# An antibody Fv against a Cro/CI family regulator

A glutamate near the end of a helix is the most distinctive residue of this site, offering a charge, an aliphatic stem and a backbone available for hydrogen bonding. It belongs to the target, a Cro/CI family transcriptional regulator from Comamonadaceae.

Target sequence: MKHAAFAKRASTEAGGPTALARALGKSPSEISQWISGRRPIPAACAASLEKLTSVTRQDLFPDQYTQIWPELAQPSTPGKEVGND

Starting antibody Fv: VH: QVQLVQSGAEVKKPGASVKVSCKASGYTFTNEPIHWVRQAPGQGLEWMGTILKIGTFKNYAQKFQGRVSMTRDTSTSTVYMELSSLRYEDTAVYYCARLGSYRRADSRNHYNITEAYWGQGTLVTVSS VL: QSVLTQPASVSGSPGQSITISCTGTSSDVLRDEAVSWYQQHPGKAPKLMIYETSERPSGVSSRFSGSKSGNTASLTISGLQAEDEADYYCFSDAGGSNLVFGGGTKLTVL

The two are predicted to dock like this:
Amino acid sequence: MKHAAFAKRASTEAGGPTALARALGKSPSEISQWISGRRPIPAACAASLEKLTSVTRQDLFPDQYTQIWPELAQPSTPGKEVGND
Amino acid sequence: QVQLVQSGAEVKKPGASVKVSCKASGYTFTNEPIHWVRQAPGQGLEWMGTILKIGTFKNYAQKFQGRVSMTRDTSTSTVYMELSSLRYEDTAVYYCARLGSYRRADSRNHYNITEAYWGQGTLVTVSS
Amino acid sequence: QSVLTQPASVSGSPGQSITISCTGTSSDVLRDEAVSWYQQHPGKAPKLMIYETSERPSGVSSRFSGSKSGNTASLTISGLQAEDEADYYCFSDAGGSNLVFGGGTKLTVL
Repeated sequence: MKHAAFAKRASTEAGGPTALARALGKSPSEISQWISGRRPIPAACAASLEKLTSVTRQDLFPDQYTQIWPELAQPSTPGKEVGND
Repeated sequence: QVQLVQSGAEVKKPGASVKVSCKASGYTFTNEPIHWVRQAPGQGLEWMGTILKIGTFKNYAQKFQGRVSMTRDTSTSTVYMELSSLRYEDTAVYYCARLGSYRRADSRNHYNITEAYWGQGTLVTVSS
Repeated sequence: QSVLTQPASVSGSPGQSITISCTGTSSDVLRDEAVSWYQQHPGKAPKLMIYETSERPSGVSSRFSGSKSGNTASLTISGLQAEDEADYYCFSDAGGSNLVFGGGTKLTVL
């Protein structure tokens, strides 16, 4: 799962999974589930990851990010449908 | 390409502080997470800590808690590491680095690989 | 000493293969952790050779490969060349709340 690789990258950038959990306001258990691949990273967490780390909303949702976050669509071509978080 | 350019070598007395800068440049650079790593003469690499994109989020290695401070100036794309109460054993080359970053190449002609970027190193010598 | 143990030195002849190990000091240090490998020539900054245990960055020769079995990660260099003579460090988040480098391995090509 590509989310596991991105979670590992974010964890390394933060100095470990406990440090990433602290920065995101999440439990270490949640971070461990992302890193192990047991759970994907929720869309609701993606903006916070992007603010803190090199992992972007487009990295996590390459085919759906403009539907989930319409403000990321090109200015002259709004997304076909507005996605919900 | 991303480059990390560090400030020049420093000579300090025991008990002083040193502040090393690390300026990032490149088409994709911005205020990315930065690690600091040092290497004493003839010794291995030692991780000191990291600062995230938002400069209030930092994680210092336990060994350096209380002596190290990392800050970020987003307007100049520069990160700083300050080490206080210097001792002779703090003599080392200090590196800033981006460790373990991953890039996608398939959607925007970007690389489909992780790249690490290291500064050129800053020698800090502590002597009387 | 680091919680990641590497041999102090290894050697090999041109054309041979060698393996550098990186073992956690206790059985759970590297069990579930990704490992990176860095090469450092004298006077230069380290260069990333392997990330995510087995992946190579662009521009790194396919002669370099990485693997992990349980608590031990390995860097294997095939077809040894003179320019491979350098120090090699493993790196992981195996130090609890710290990231950690192994102690380093000097590779000599004879």

HC and LC mark the binder's heavy and light chains, each numbered sequentially rather than by an antibody scheme. Initially the glutamate, target E13, lies against HC P33, H35 and L52, forms a salt bridge with HC R98 and makes a backbone hydrogen bond to HC T50.

All structures and effects described here are computed predictions, untested by experiment. Each variant is compared with the parent sequence, the best design so far, and replaces it only if predicted to bind better.

## 1. HC T56S and LC S97D

The HC T56S/LC S97D variant is predicted to bind the target better. LC S97, in CDR-L3, only grazes target G15, whereas the aspartate rests against T18 and hydrogen-bonds to the A19 backbone. A carboxylate suits the exposed amides at the start of a helix. HC position 56 makes no lasting contact either way, so the aspartate is the likelier cause. Both mutations are carried forward.

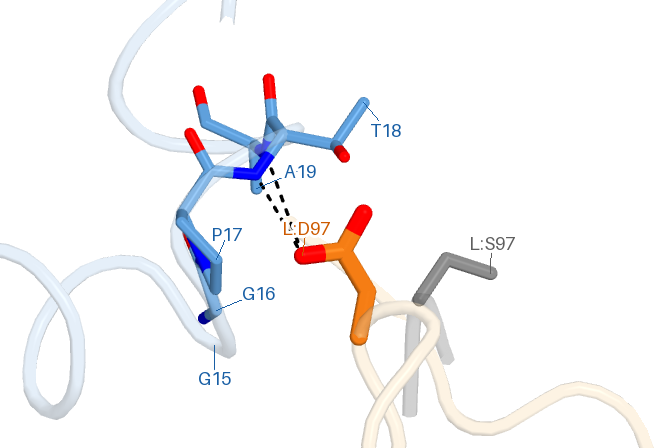
LC S97D beside target G15 to A19, with the old side chain gray, the new one orange and the target blue. Each close-up shows one of several predicted models, with close polar atoms joined by dashes; a bond that most other predictions lack is treated as absent in the text.

## 2. HC P33V/L52I and LC D32S

Once HC P33V/L52I and LC D32S are in the sequence, predicted affinity is far lower. No reliable complex emerges. In the parent, HC P33 touches target E13 and T53, HC L52 covers target E13, A14 and L52, and LC D32 merely brushes K8. The heavy-chain replacements remain nonpolar but are β-branched, which may spoil a close fit.

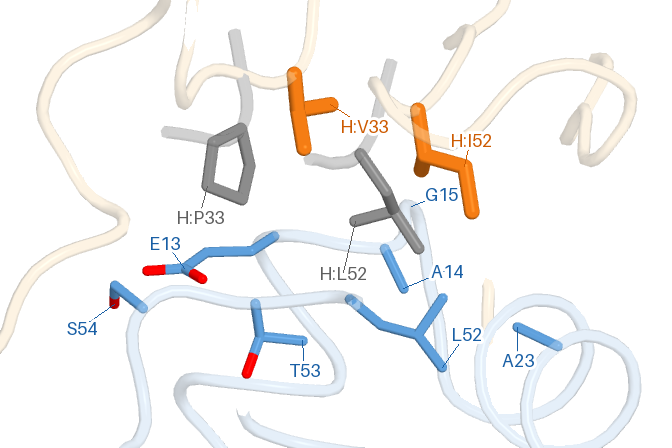
HC L52I/P33V near target E13, A14, L52 and T53.

## 3. HC G100A/Y102L/Y111F

Applied to this binder, HC G100A/Y102L/Y111F is predicted to be detrimental. In CDR-H3, the alanine adds contact with target R9 and E13, but the leucine loses the backbone hydrogen bond and most of the packing that HC Y102 has with R9. The phenylalanine gives up HC Y111's contacts with target K2 and F6. The binder shifts, and the losses apparently outweigh the gain.

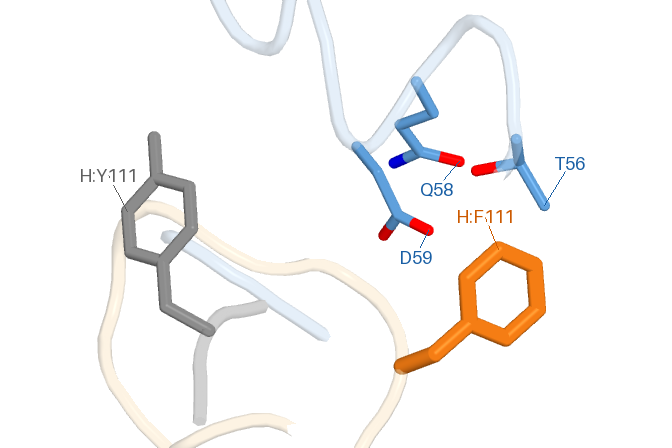
HC Y111F near target T56, Q58 and D59, with the old binder laid onto the new pose.

## 4. HC E32D/K53G/I54F

The binder bearing HC E32D/K53G/I54F is expected to engage the target far less tightly than the parent sequence does. Its placement becomes uncertain. In the parent, HC E32 touches target S54 and HC I54 lies against K51 and L52. Between those contacts, HC K53 hydrogen-bonds to the backbone of target E50, L52 and T53. Lysine suits the carbonyls at a helix end, so its removal is a plausible cause, though not an isolated one.

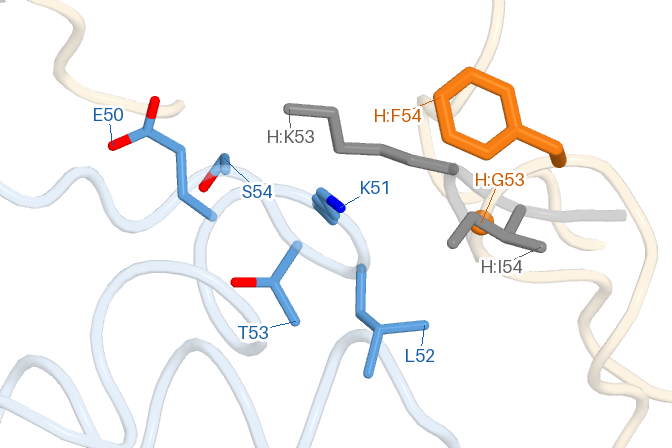
HC K53G/I54F beside target E50 to S54.

## 5. HC F29R/K53Q/N59Y

With HC F29R/K53Q/N59Y, predicted binding goes down sharply. The model cannot settle on a complex. Glutamine lacks the charge and reach of HC K53, and tyrosine is bulky for the place where HC N59 hydrogen-bonds to the target G15 backbone. HC F29 has no stable target contact, but arginine there could disturb CDR-H1 itself.

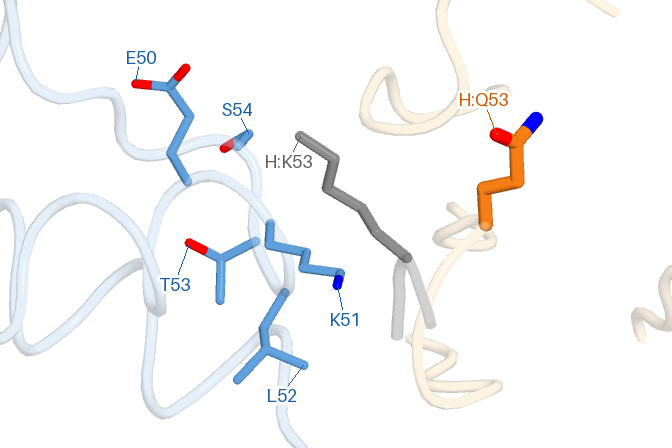
HC K53Q beside target E50 to S54.

## 6. LC E33D

If LC E33D is introduced, the predicted verdict is essentially no change. Neither acid holds a contact with the target, and shortening this CDR-L1 side chain preserves its charge. The parent keeps its glutamate.

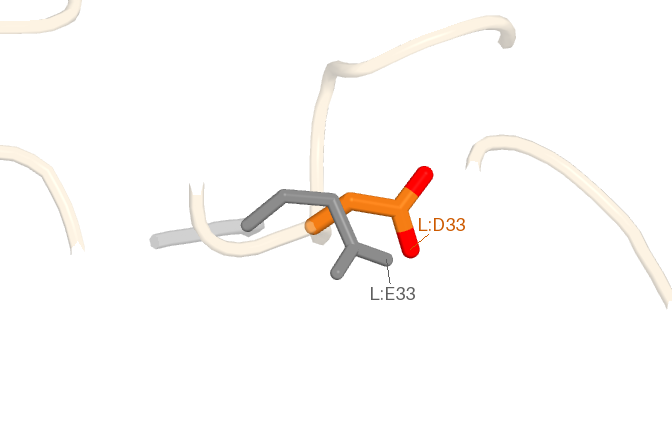
LC E33D, with no target residue close enough to be drawn.

## 7. HC F29Y/G100R

The HC F29Y/G100R variant is predicted to bind far worse. It has no dependable binding mode. HC G100 skims target R9 in the parent, so arginine could introduce both crowding and like-charge repulsion. An indirect effect from HC position 29, which does not engage the target, cannot be excluded.

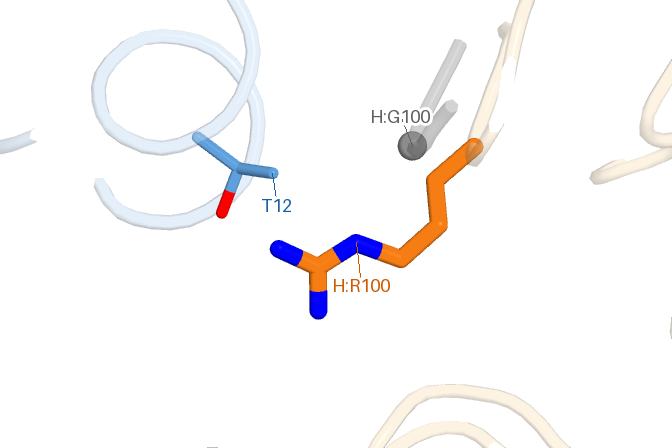
HC G100R near target T12, with the variant laid onto the earlier design's pose.

## 8. LC L99N

Once LC L99N is in the sequence, computed affinity is lower. The leucine lies against target T12 and G15, and asparagine hydrogen-bonds to the backbone of both. Neighbouring LC D93 and N98 also gain contacts, but HC H35 and N59 lose their bonds to those same target residues. The new bonds seem to displace existing ones while sacrificing nonpolar cover.

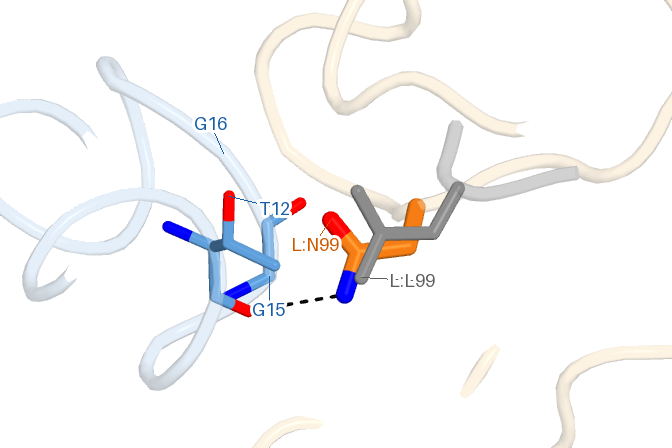
LC L99N beside target T12, G15 and G16.

## 9. HC L52D/G100T and LC D97I

HC L52D/G100T with LC D97I is predicted to be strongly detrimental. No convincing complex forms in the model. Aspartate at HC 52 would put a charge against nonpolar target A14 and L52, close to acidic E13. Isoleucine cannot reproduce the side-chain hydrogen bond from LC D97 to target A19, and threonine adds bulk near R9. Any of these could contribute.

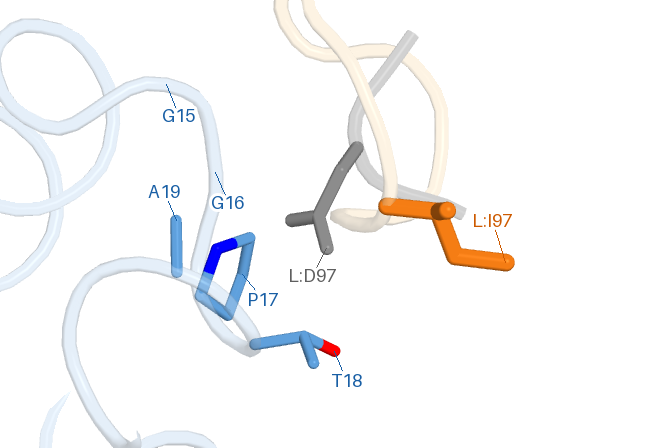
LC D97I beside target G15 to A19.

## 10. HC G100T and LC D97T

The binder bearing HC G100T/LC D97T is expected to hold the target less tightly than the parent sequence does. The heavy-chain threonine only grazes target R9 and E13. The light-chain threonine loses the contacts with T18 and A19 and just reaches G15. The binder shifts, bringing LC D93 against target P17. The result is consistent with a preference for aspartate at LC 97.

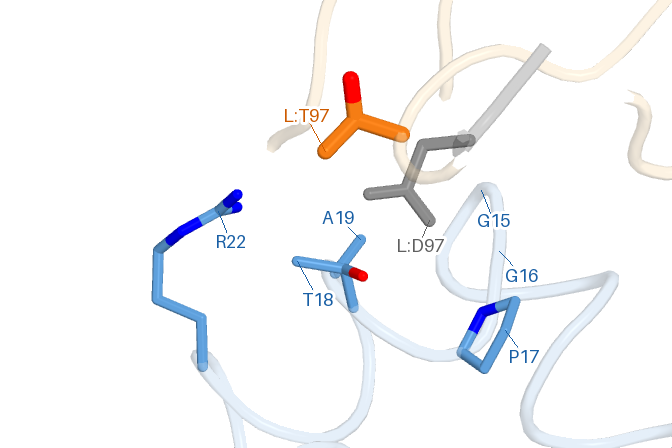
LC D97T near target G15 to A19 and R22.

## 11. HC I54D

With HC I54D, predicted binding goes up. The isoleucine lies against target K51 and L52, which the aspartate touches only lightly. HC F57 moves from target L52 toward A19 and R22, and LC D93 gains G16, while HC K53 loses packing against T53 and HC N59 its bond to G15. These exchanges do not clearly explain the gain, though an acid beside K51 may be electrostatically favorable. The variant becomes the parent.

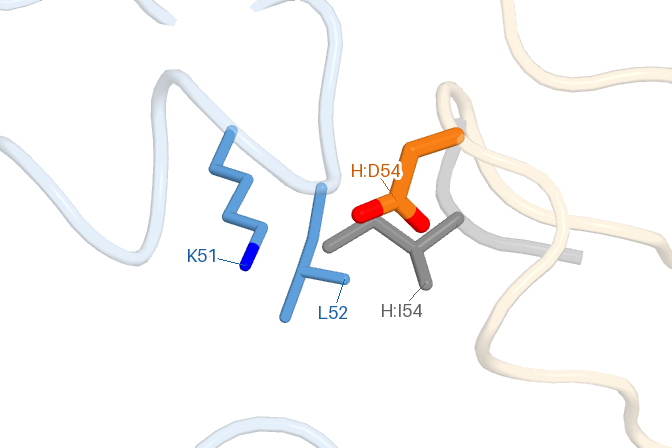
HC I54D beside target K51 and L52.

## 12. HC T50V/S107P

If HC T50V/S107P is introduced, the predicted verdict is severe impairment. Valine keeps the contact with target A14 but lacks the hydroxyl that bonds to the E13 backbone. HC H35 picks up a bond to that backbone, while HC L52 loses touch with E13. HC position 107 brushes target Q58 before and after. The missing hydroxyl is the visible suspect, although proline may also strain CDR-H3.

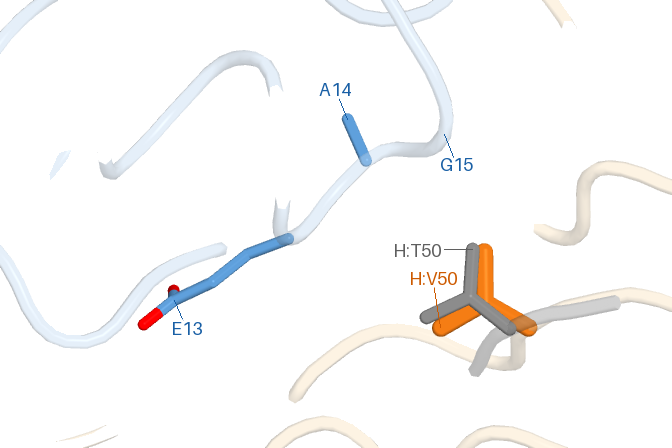
HC T50V beside target E13, A14 and G15.

## 13. HC F57L/D106S

The HC F57L/D106S variant is predicted to bind much worse. Its position on the target is unresolved. The ring of HC F57 spans target A19, R22 and A23, a helix face that leucine may cover poorly. HC D106 has only a glancing contact with Q58, making its replacement the less obvious cause.

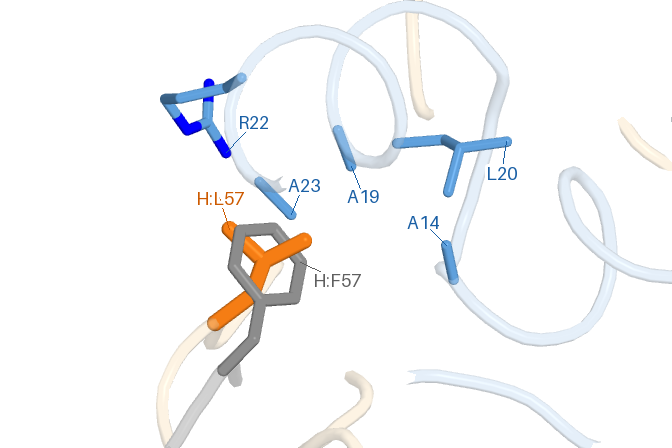
HC F57L near target A19, R22 and A23.

## 14. HC R103D and LC E33D/F91L

Once HC R103D and LC E33D/F91L are in the sequence, predicted affinity is higher. HC R103 has no lasting contact, whereas aspartate just reaches target R9 with a complementary charge. LC D33 now makes a backbone hydrogen bond with K8, and LC position 91 gives up a faint contact with T12. LC D32 gains target I35, and LC G96 bonds to the A19 backbone. Since LC E33D alone is neutral in an earlier parent, any benefit from it probably depends on context. All three mutations are carried forward.

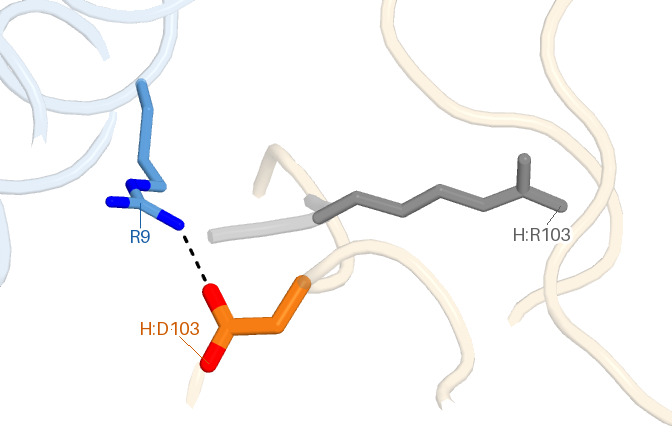
HC R103D near target R9.

## 15. HC D54I

Applied to this parent, HC D54I is predicted to be strongly detrimental. The aspartate by now forms a salt bridge with target K51, which the restored isoleucine only skims. The binder shifts, and LC D32, D33 and E52 lose target I35, K8 and A5, respectively. The charge pair appears to help position the whole Fv.

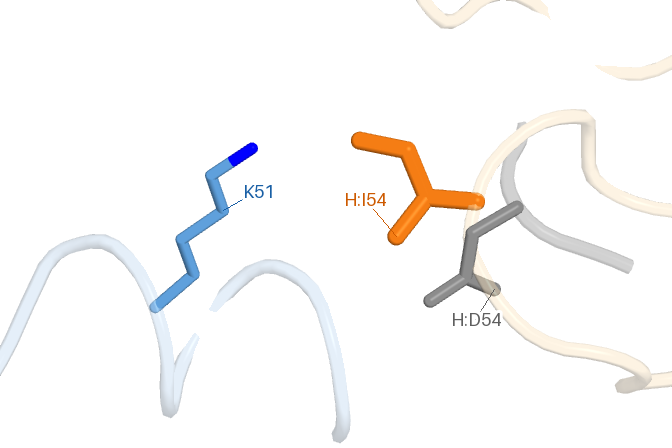
HC D54I beside target K51, with the old binder laid onto the new pose.

## 16. HC K53Y

The binder bearing HC K53Y is expected to engage the target far less tightly than the parent sequence does. No trustworthy arrangement is found. The lysine lies along target K51 and L52 and hydrogen-bonds to the backbone of E50 and L52. This single mutation supports the inference from variants 4 and 5 that the helix end favors a long, positively charged side chain.

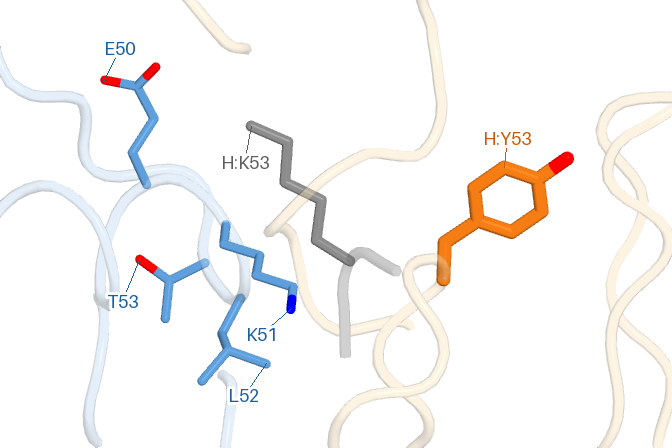
HC K53Y near target E50 to T53, with the variant laid onto the earlier design's pose.

## 17. LC D33V/D93I/D97S

With LC D33V/D93I/D97S, predicted binding falls steeply. The model cannot place the binder with confidence. In the parent, LC D33 has its backbone bond with target K8, LC D93 rests against G16 and P17, and LC D97 touches T18 and forms a salt bridge with R22. Removing these acids together probably weakens complementarity to a basic surface.

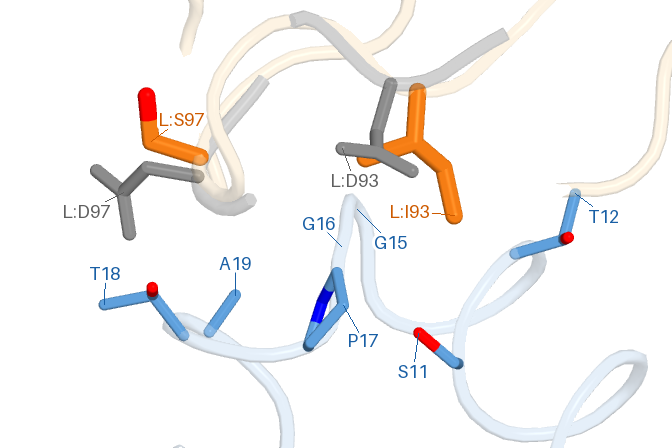
LC D93I/D97S near target G15 to A19.

## 18. HC T50W and LC D33Y

If HC T50W/LC D33Y is introduced, the predicted verdict is major impairment. The complex is again ill-defined. Tryptophan probably cannot fit where HC T50 meets target E13 and A14, and tyrosine replaces a small acid beside K8. Their separate effects are unknown.

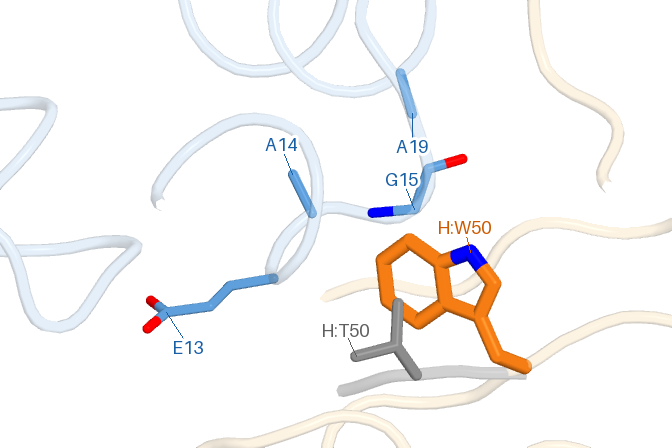
HC T50W near target E13, A14 and G15.

## The resulting design

The best design is variant 14, which carries HC I54D/T56S/R103D and LC E33D/F91L/S97D. It has a confidently modelled interface and is predicted to bind far better than the starting Fv.

Final sequence: VH: QVQLVQSGAEVKKPGASVKVSCKASGYTFTNEPIHWVRQAPGQGLEWMGTILKDGSFKNYAQKFQGRVSMTRDTSTSTVYMELSSLRYEDTAVYYCARLGSYDRADSRNHYNITEAYWGQGTLVTVSS VL: QSVLTQPASVSGSPGQSITISCTGTSSDVLRDDAVSWYQQHPGKAPKLMIYETSERPSGVSSRFSGSKSGNTASLTISGLQAEDEADYYCLSDAGGDNLVFGGGTKLTVL

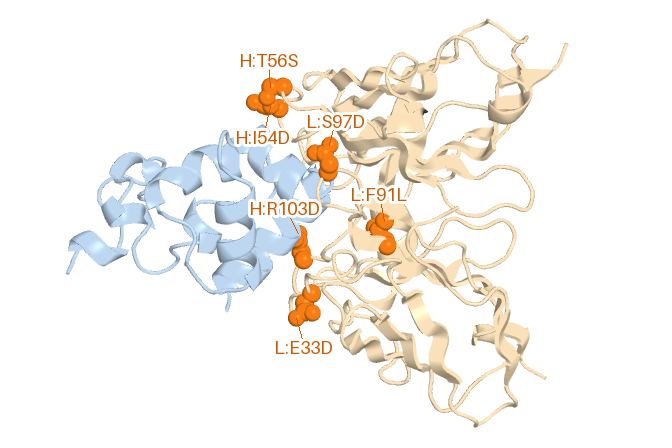
The final complex, with the target pale blue, the binder pale orange and side chains that differ from the start as orange spheres.

## What the target wants

The predictions favor charge complementarity at the target helix bearing K51. Single mutations support lysine at HC 53, for the backbone carbonyls, and aspartate at HC 54, for K51 itself. They also favor leucine over asparagine at LC 99, against target G15.

Evidence from combined mutations is less certain. It favors a small hydroxyl-bearing residue at HC 50 and close nonpolar fit from HC P33 and L52 around target E13 and A14, with an aromatic ring at HC 57 across A19, R22 and A23. Acids appear to suit LC 97, by target T18 and R22, and possibly HC 103, near R9.

The predictions discourage bulk at HC 50 and 100, charge at HC 52, stripping acids from the light-chain loops, and new hydrogen bonds that come at the expense of existing ones.